Researcher: The binder, a nanobody, covers a mostly helical surface on an antitoxin VbhA domain-containing protein from the Rhizobium/Agrobacterium group.

Target: MIHVVPPTRPVGHPDRTLDCEEALEKAVHALDTDETLSERDIEAKLIEGGLAAGWTRKELGTAIADLRRNAAVQMQRQAE

Starting nanobody: QVQLQESGGGLVQPGGSLRLSCAASGFISRDTLMSWVRQAPGEGREWVSSIFVLFGDKYYADSVKGRFTIARDNVKNTLYLLMDSLKSDDTAVYYCAKSDLDLVRGTSTTYWGQGTQVTVSS

The two are predicted to dock like this:
Amino acid sequence: MIHVVPPTRPVGHPDRTLDCEEALEKAVHALDTDETLSERDIEAKLIEGGLAAGWTRKELGTAIADLRRNAAVQMQRQAE
Amino acid sequence: QVQLQESGGGLVQPGGSLRLSCAASGFISRDTLMSWVRQAPGEGREWVSSIFVLFGDKYYADSVKGRFTIARDNVKNTLYLLMDSLKSDDTAVYYCAKSDLDLVRGTSTTYWGQGTQVTVSS
């Protein structure tokens, strides 16, 4: 199971979304040493670990969407 | 110190196929965007295709959709561009690029290879 840093602020706090993104980013970097994981499995494992740590499914989905959005922004800059 | 080395360019007839490779030295984190960008003589750079390493999402410019395929071999640390149905408009120097994303700050740092020449000529 992937370890995800648990929430420290209550549900509804304005900084919880950023906290969730930071927690997932740390978990992603911990996966950098595990070259056996497939890309299809990583999203599911991040959600599983995040739920176990106490994040809601909605928060995890938003954070994962934001990770993808960041990559899309970078591609738009390369298209210029 | 990350280095990118492209290979596989060459001279090919219209309708032909070619596979470009980009060997990356050094560590590649999962929050990396790997890209192919090309530059034709006398023109600006044109983004061709990208892969987001974390999730394996693949993206293509409209001009190459259905003809080009991006792929990555994470064991060999190598990025590929499979080019089919090549046209004279595809003639360019093709560059490999590695963008390290800072997902929290929304910024990136991009490293470029030296490029490989692709020429499509009858």

Modeller: That surface mixes acidic, hydrophobic and glutamine-rich patches. All structures and binding outcomes here are computational estimates, not measurements. Numbering is sequential along each chain, and residues are the nanobody's unless I assign them to the target.

Researcher: What happens with R30K in CDR1 and D57G in CDR2?

Modeller: The variant underperforms in silico, so the starting design remains our baseline. Lysine loses arginine's hydrogen bonds to the target backbone at Leu31 and Asp34, while glycine removes the salt bridge to target Arg68. Either loss could matter.

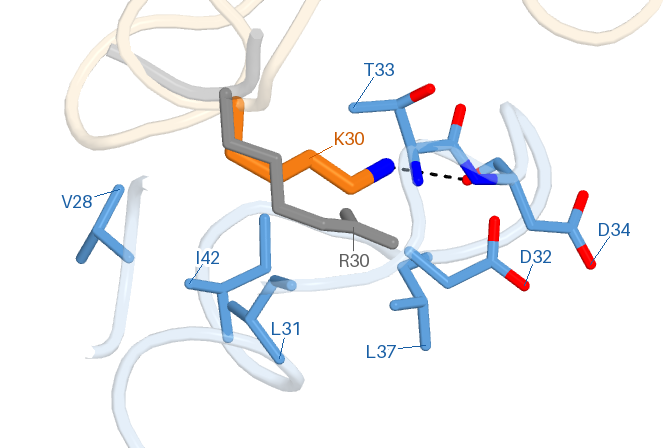
R30K near target Leu31, Asp34 and Ile42, with the old side chain gray, the new orange and target residues blue. Each close-up shows one of several predicted models, with close polar atoms joined by dashes; the text goes by what most predictions agree on, which may be fewer bonds.

Researcher: And L54F in CDR2 with V104R in CDR3?

Modeller: Predicted binding is far weaker, with no reliable placement. Leu54 normally meets target Val28, and Val104 target Glu22; larger replacements may not fit.

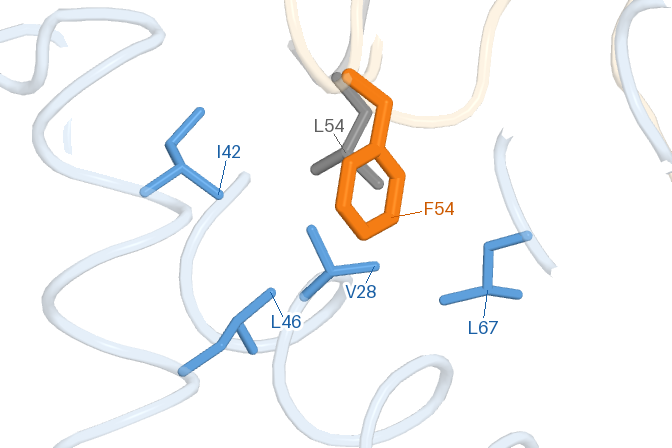
L54F among target Val28, Ile42, Leu46 and Leu67.

Researcher: What about D31K in CDR1 with V104N?

Modeller: The modelled interface improves, making this the baseline. Asp31 sits near like-charged target Glu25, whereas lysine forms a salt bridge with it and rests against target Val28. That plausibly outweighs Asn104's looser contact with target Glu22.

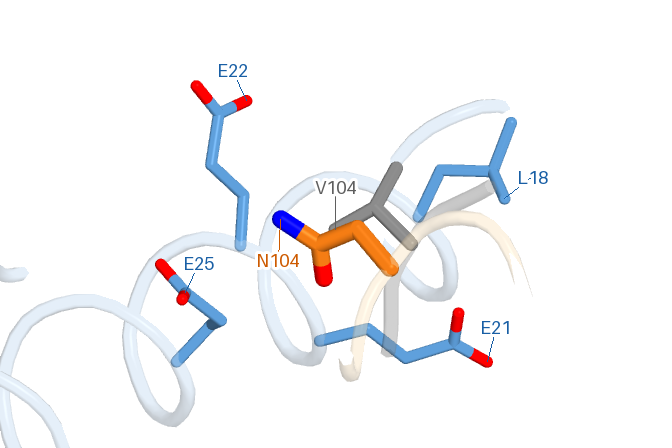
V104N beside target Glu21, Glu22 and Glu25.

Researcher: How do Y59S in CDR2 and L101Y in CDR3 fare?

Modeller: They underperform the baseline in silico. Serine scarcely reaches target Met75, which Tyr59 covers, and Tyr101 trades target Ala71 for Asn70. Lys31's salt bridge also disappears.

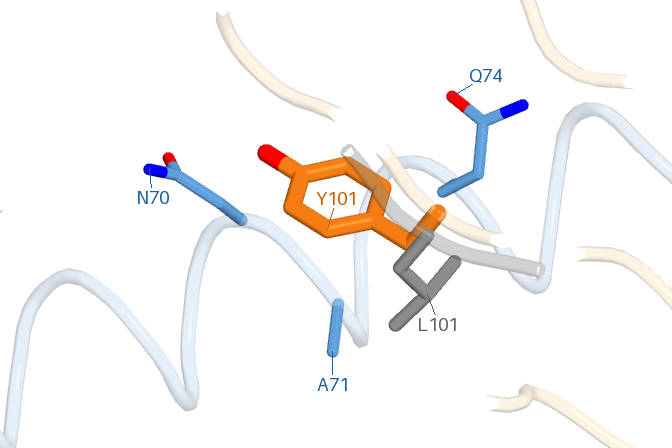
L101Y beside target Asn70, Ala71 and Gln74.

Researcher: And S29T in CDR1 with D57T?

Modeller: The variant is predicted to bind much more weakly and cannot be placed confidently. Ser29 only grazes target Asp32, so removing the charge that pairs with target Arg68 seems the likelier cause.

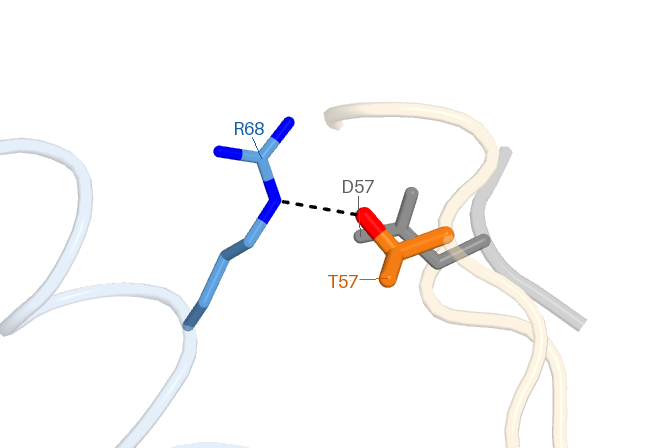
D57T opposite target Arg68.

Researcher: What does F55Y in CDR2 do with N104D?

Modeller: The pair underperforms badly in silico, leaving the pose uncertain. Phe55 occupies a greasy target pocket including Ile42, Leu46 and Ile64, where a hydroxyl may be costly to bury. Asp104 would also bring negative charge toward the target's glutamates.

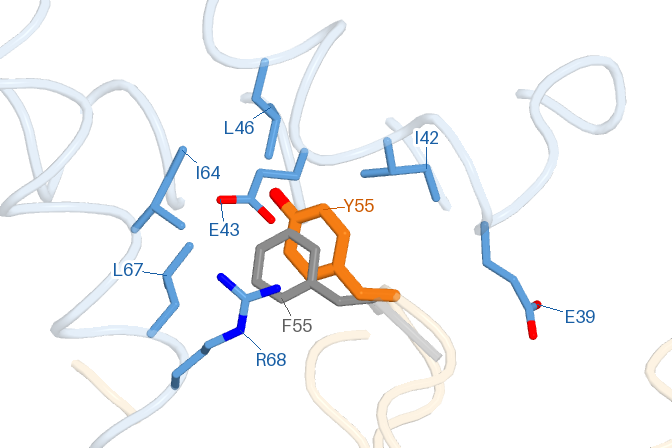
F55Y laid onto the earlier design's pose, among target Ile42, Leu46 and Ile64.

Researcher: And F55Y with L103I in CDR3?

Modeller: Predicted binding is again far weaker, without a dependable pose. Besides the hydroxyl, isoleucine's branching might disturb the fit Leu103 has against target Glu25 and Leu67.

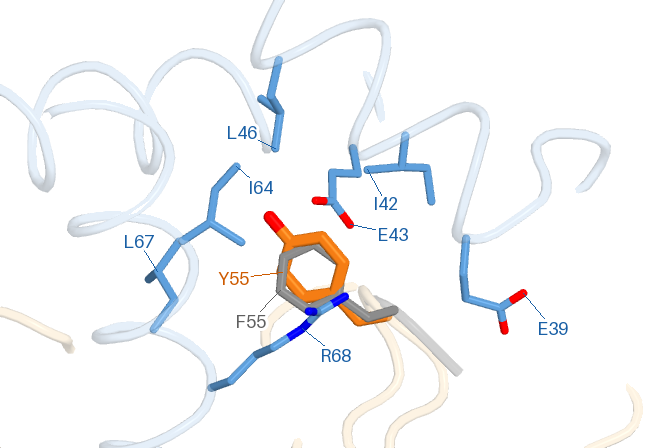
F55Y near target Leu46, Ile64 and Leu67.

Researcher: What about N104V and G106Q, both in CDR3?

Modeller: This variant outperforms the baseline in silico and replaces it. The restored valine lies against target Glu21, Glu22 and Glu25, its backbone hydrogen-bonding to the last. Gln106 keeps glycine's backbone bond to target Arg77 and adds hydrogen bonds to target Asn70 and Gln74. Both changes may contribute.

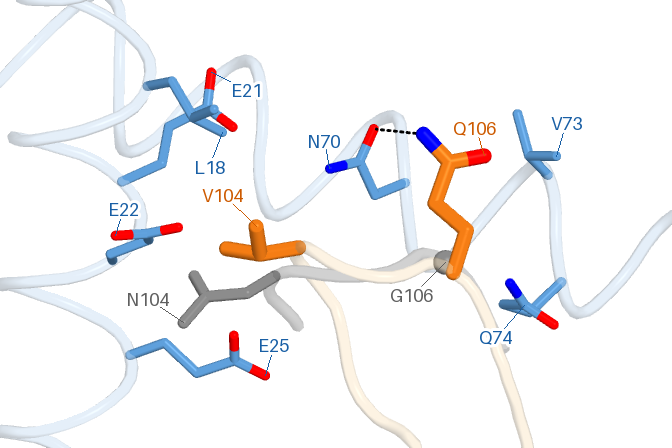
N104V and G106Q with target Glu22, Glu25, Asn70 and Gln74.

Researcher: How does R30V fare with G56N in CDR2?

Modeller: The modelled interface deteriorates. Valine touches target Val28 but cannot reproduce arginine's side-chain bonds to the target backbone. Position 56 merely brushes target Glu39 either way.

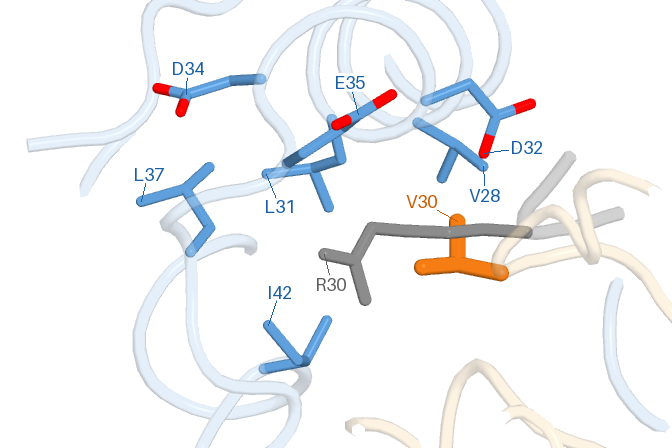
R30V near target Val28, Leu31 and Asp34.

Researcher: And R30F with L54Y?

Modeller: Binding is predicted to be far weaker. Tyr54 gains a hydrogen bond to target Asp32, but Phe30 abandons the backbone bonds and settles against target Glu25, Val28 and Leu67. Lys31 loses its salt bridge too.

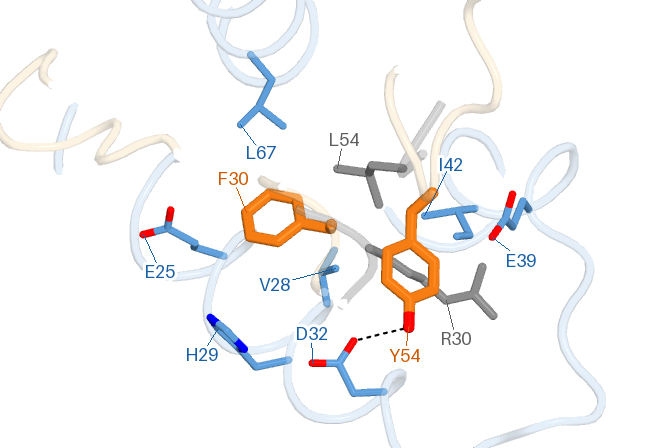
R30F and L54Y among target Glu25, Val28, Asp32 and Ile42.

Researcher: What comes of F27M in CDR1 with F55Y?

Modeller: It underperforms heavily in silico, with no trustworthy pose. Replacing Phe27 may disturb packing against target Asp32, but Tyr55 recurs in poorly placed variants, which casts suspicion on it without isolating it.

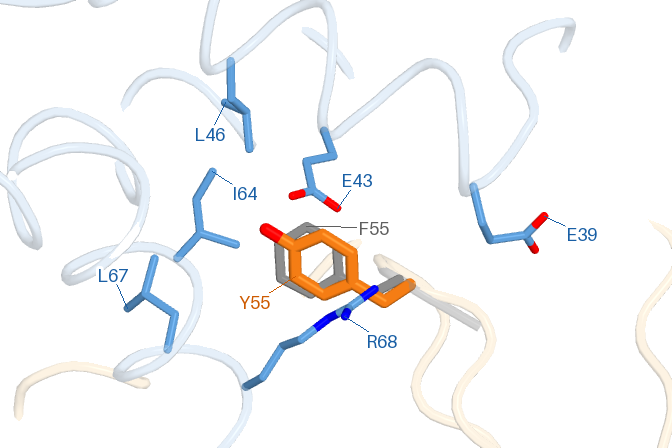
F55Y beside target Leu46, Ile64 and Arg68.

Researcher: And L33F in CDR1 with D102E in CDR3?

Modeller: This is predicted to bind more tightly and becomes the baseline. Leucine contacts target Met75, while the broader ring spans target Gln74, Met75 and Gln78. Position 102 stays acidic near target Glu25, so the ring seems the likelier contributor. Elsewhere, Ser29 gains a hydrogen bond to target Asp32, and Gln106 loses its bond to target Asn70.

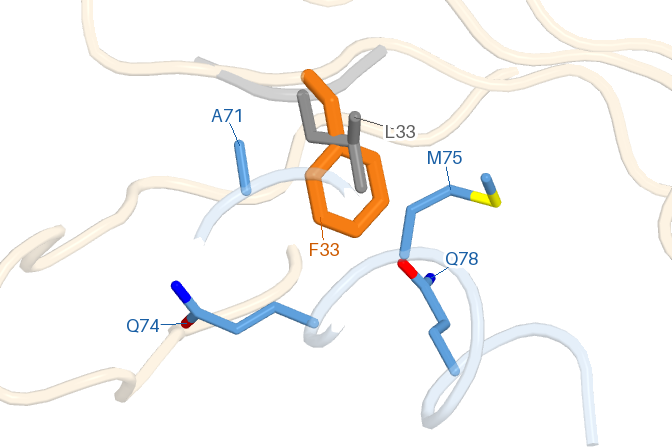
L33F beside target Gln74, Met75 and Gln78.

Researcher: What about K31L with Q106G?

Modeller: The modelled interface deteriorates sharply. Leucine preserves packing against target Glu25 and Val28 but cannot form the salt bridge, and glycine gives up contact with target Asn70.

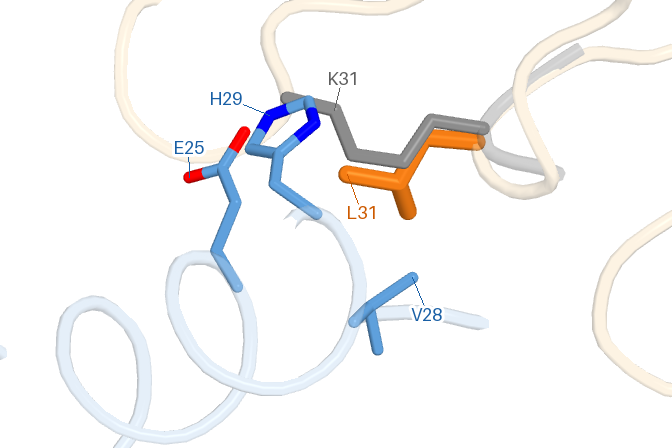
K31L near target Glu25, Val28 and His29.

Researcher: And S35D in CDR1 with S99D in CDR3?

Modeller: Much weaker binding is predicted. Ser99's hydrogen bond to target Gln78 goes, Asp35 finds no stable partner, and Phe33 slips off target Gln74 and Gln78. Unpaired charges probably suit this spot poorly.

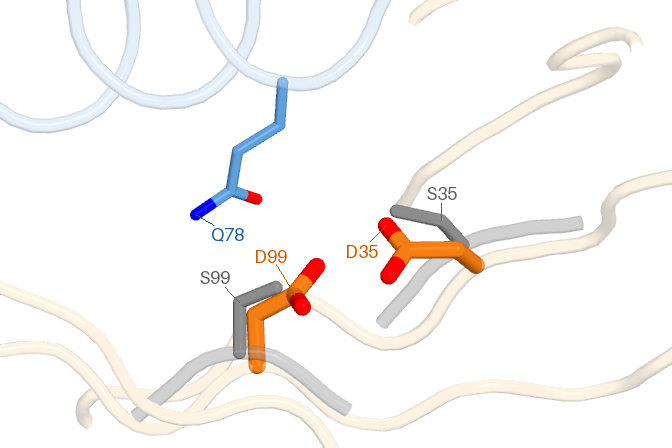
S35D and S99D around target Gln78.

Researcher: How do Y59F and S99I compare?

Modeller: They underperform in silico. Phe59 still covers target Met75, while isoleucine replaces the hydrogen bond to target Gln78 with packing. Ser50 gains a bond to that glutamine, so the contacts offer no clear explanation.

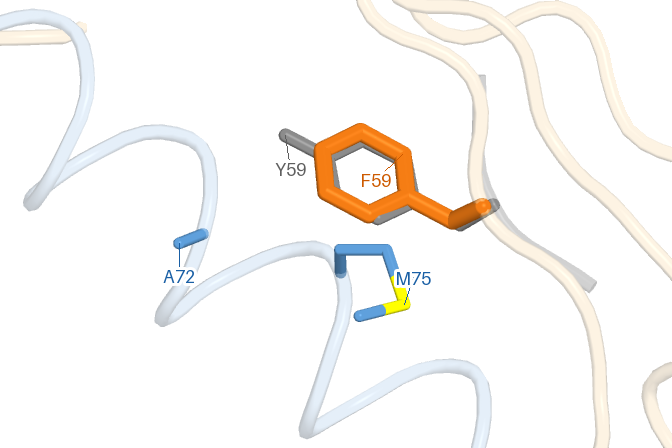
Y59F beside target Ala72 and Met75.

Researcher: What about K31H with D57Y?

Modeller: The variant is predicted to bind far more weakly, and its placement is unresolved. Mostly neutral histidine and uncharged tyrosine would presumably forfeit the salt bridges to target Glu25 and Arg68.

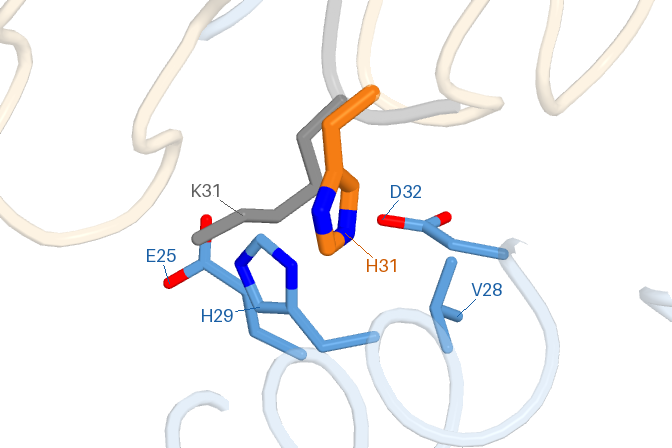
K31H near target Glu25, Val28 and His29.

Researcher: And F52L in CDR2 with T107N in CDR3?

Modeller: The modelled interface deteriorates. Leucine keeps the contact with target Ala71, and Asn107 adds a backbone bond to target Gln74. However, Phe33 shifts off target Gln74 and Gln78, suggesting that Phe52 may help position it.

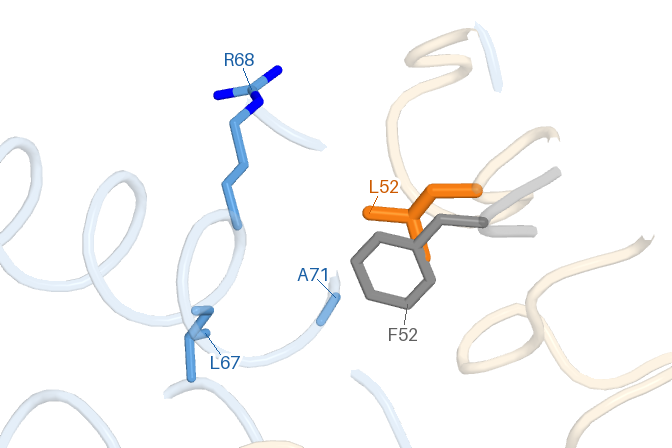
F52L beside target Leu67, Arg68 and Ala71.

Researcher: What does F52E do with S108N in CDR3?

Modeller: The pair greatly underperforms in silico. Glu52 still touches target Ala71 and Asn108 gains a hydrogen bond to target Gln74, so contacts alone don't explain it. Burying a charge in place of a ring may be the cost.

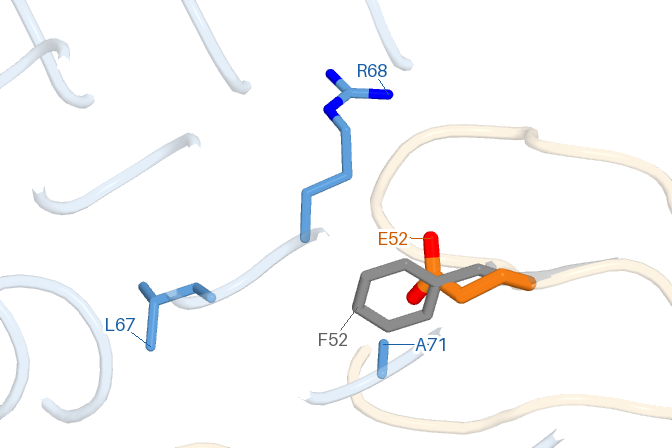
F52E beside target Leu67, Arg68 and Ala71.

Researcher: And D57S with S99T?

Modeller: Predicted binding weakens. Threonine preserves the hydrogen bond to target Gln78, but Ser57 loses the salt bridge to target Arg68, the more probable cause.

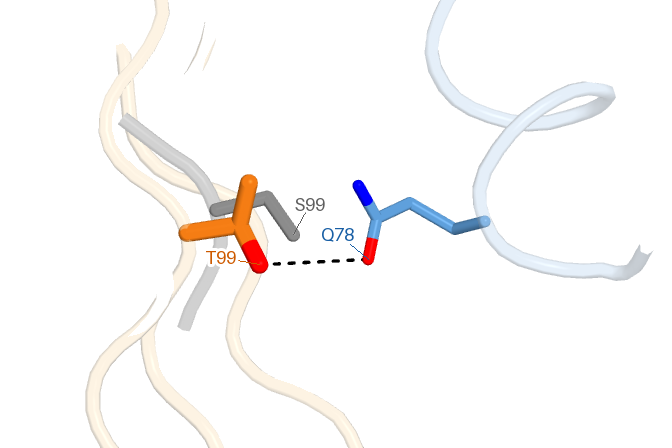
S99T next to target Gln78.

Researcher: Which design comes out best overall?

Modeller: The one carrying D31K, L33F, D102E and G106Q, with Val104 restored. It far outperforms the start in silico, and its interface is confidently predicted.

Final nanobody: QVQLQESGGGLVQPGGSLRLSCAASGFISRKTFMSWVRQAPGEGREWVSSIFVLFGDKYYADSVKGRFTIARDNVKNTLYLLMDSLKSDDTAVYYCAKSDLELVRQTSTTYWGQGTQVTVSS

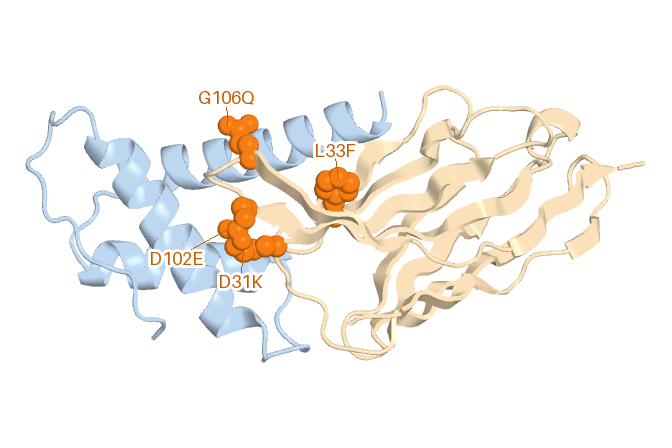
The final complex, with the target pale blue, the binder pale orange and side chains differing from the start as orange spheres.

Researcher: So what does this target want from a binder?

Modeller: The changes come in pairs, so individual preferences are inferences. The predictions favor complementary charges, with Lys31 facing target Glu25 and Asp57 facing target Arg68, plus Arg30 bonding to the target backbone. They favor hydrophobic rings as well: Phe55 in the target's Leu46 and Ile64 pocket, Phe52 over target Ala71, and Phe33 with Tyr59 around target Met75. In CDR3, they favor small, polar Ser99 at target Gln78, Leu103 and Val104 offering packing and backbone bonds around target Glu25, and Gln106 reaching target Asn70. They disfavor a hydroxyl on the ring at 55, acids at 35, 52 or 99, larger rings at 54, and giving up Arg30 or either salt bridge.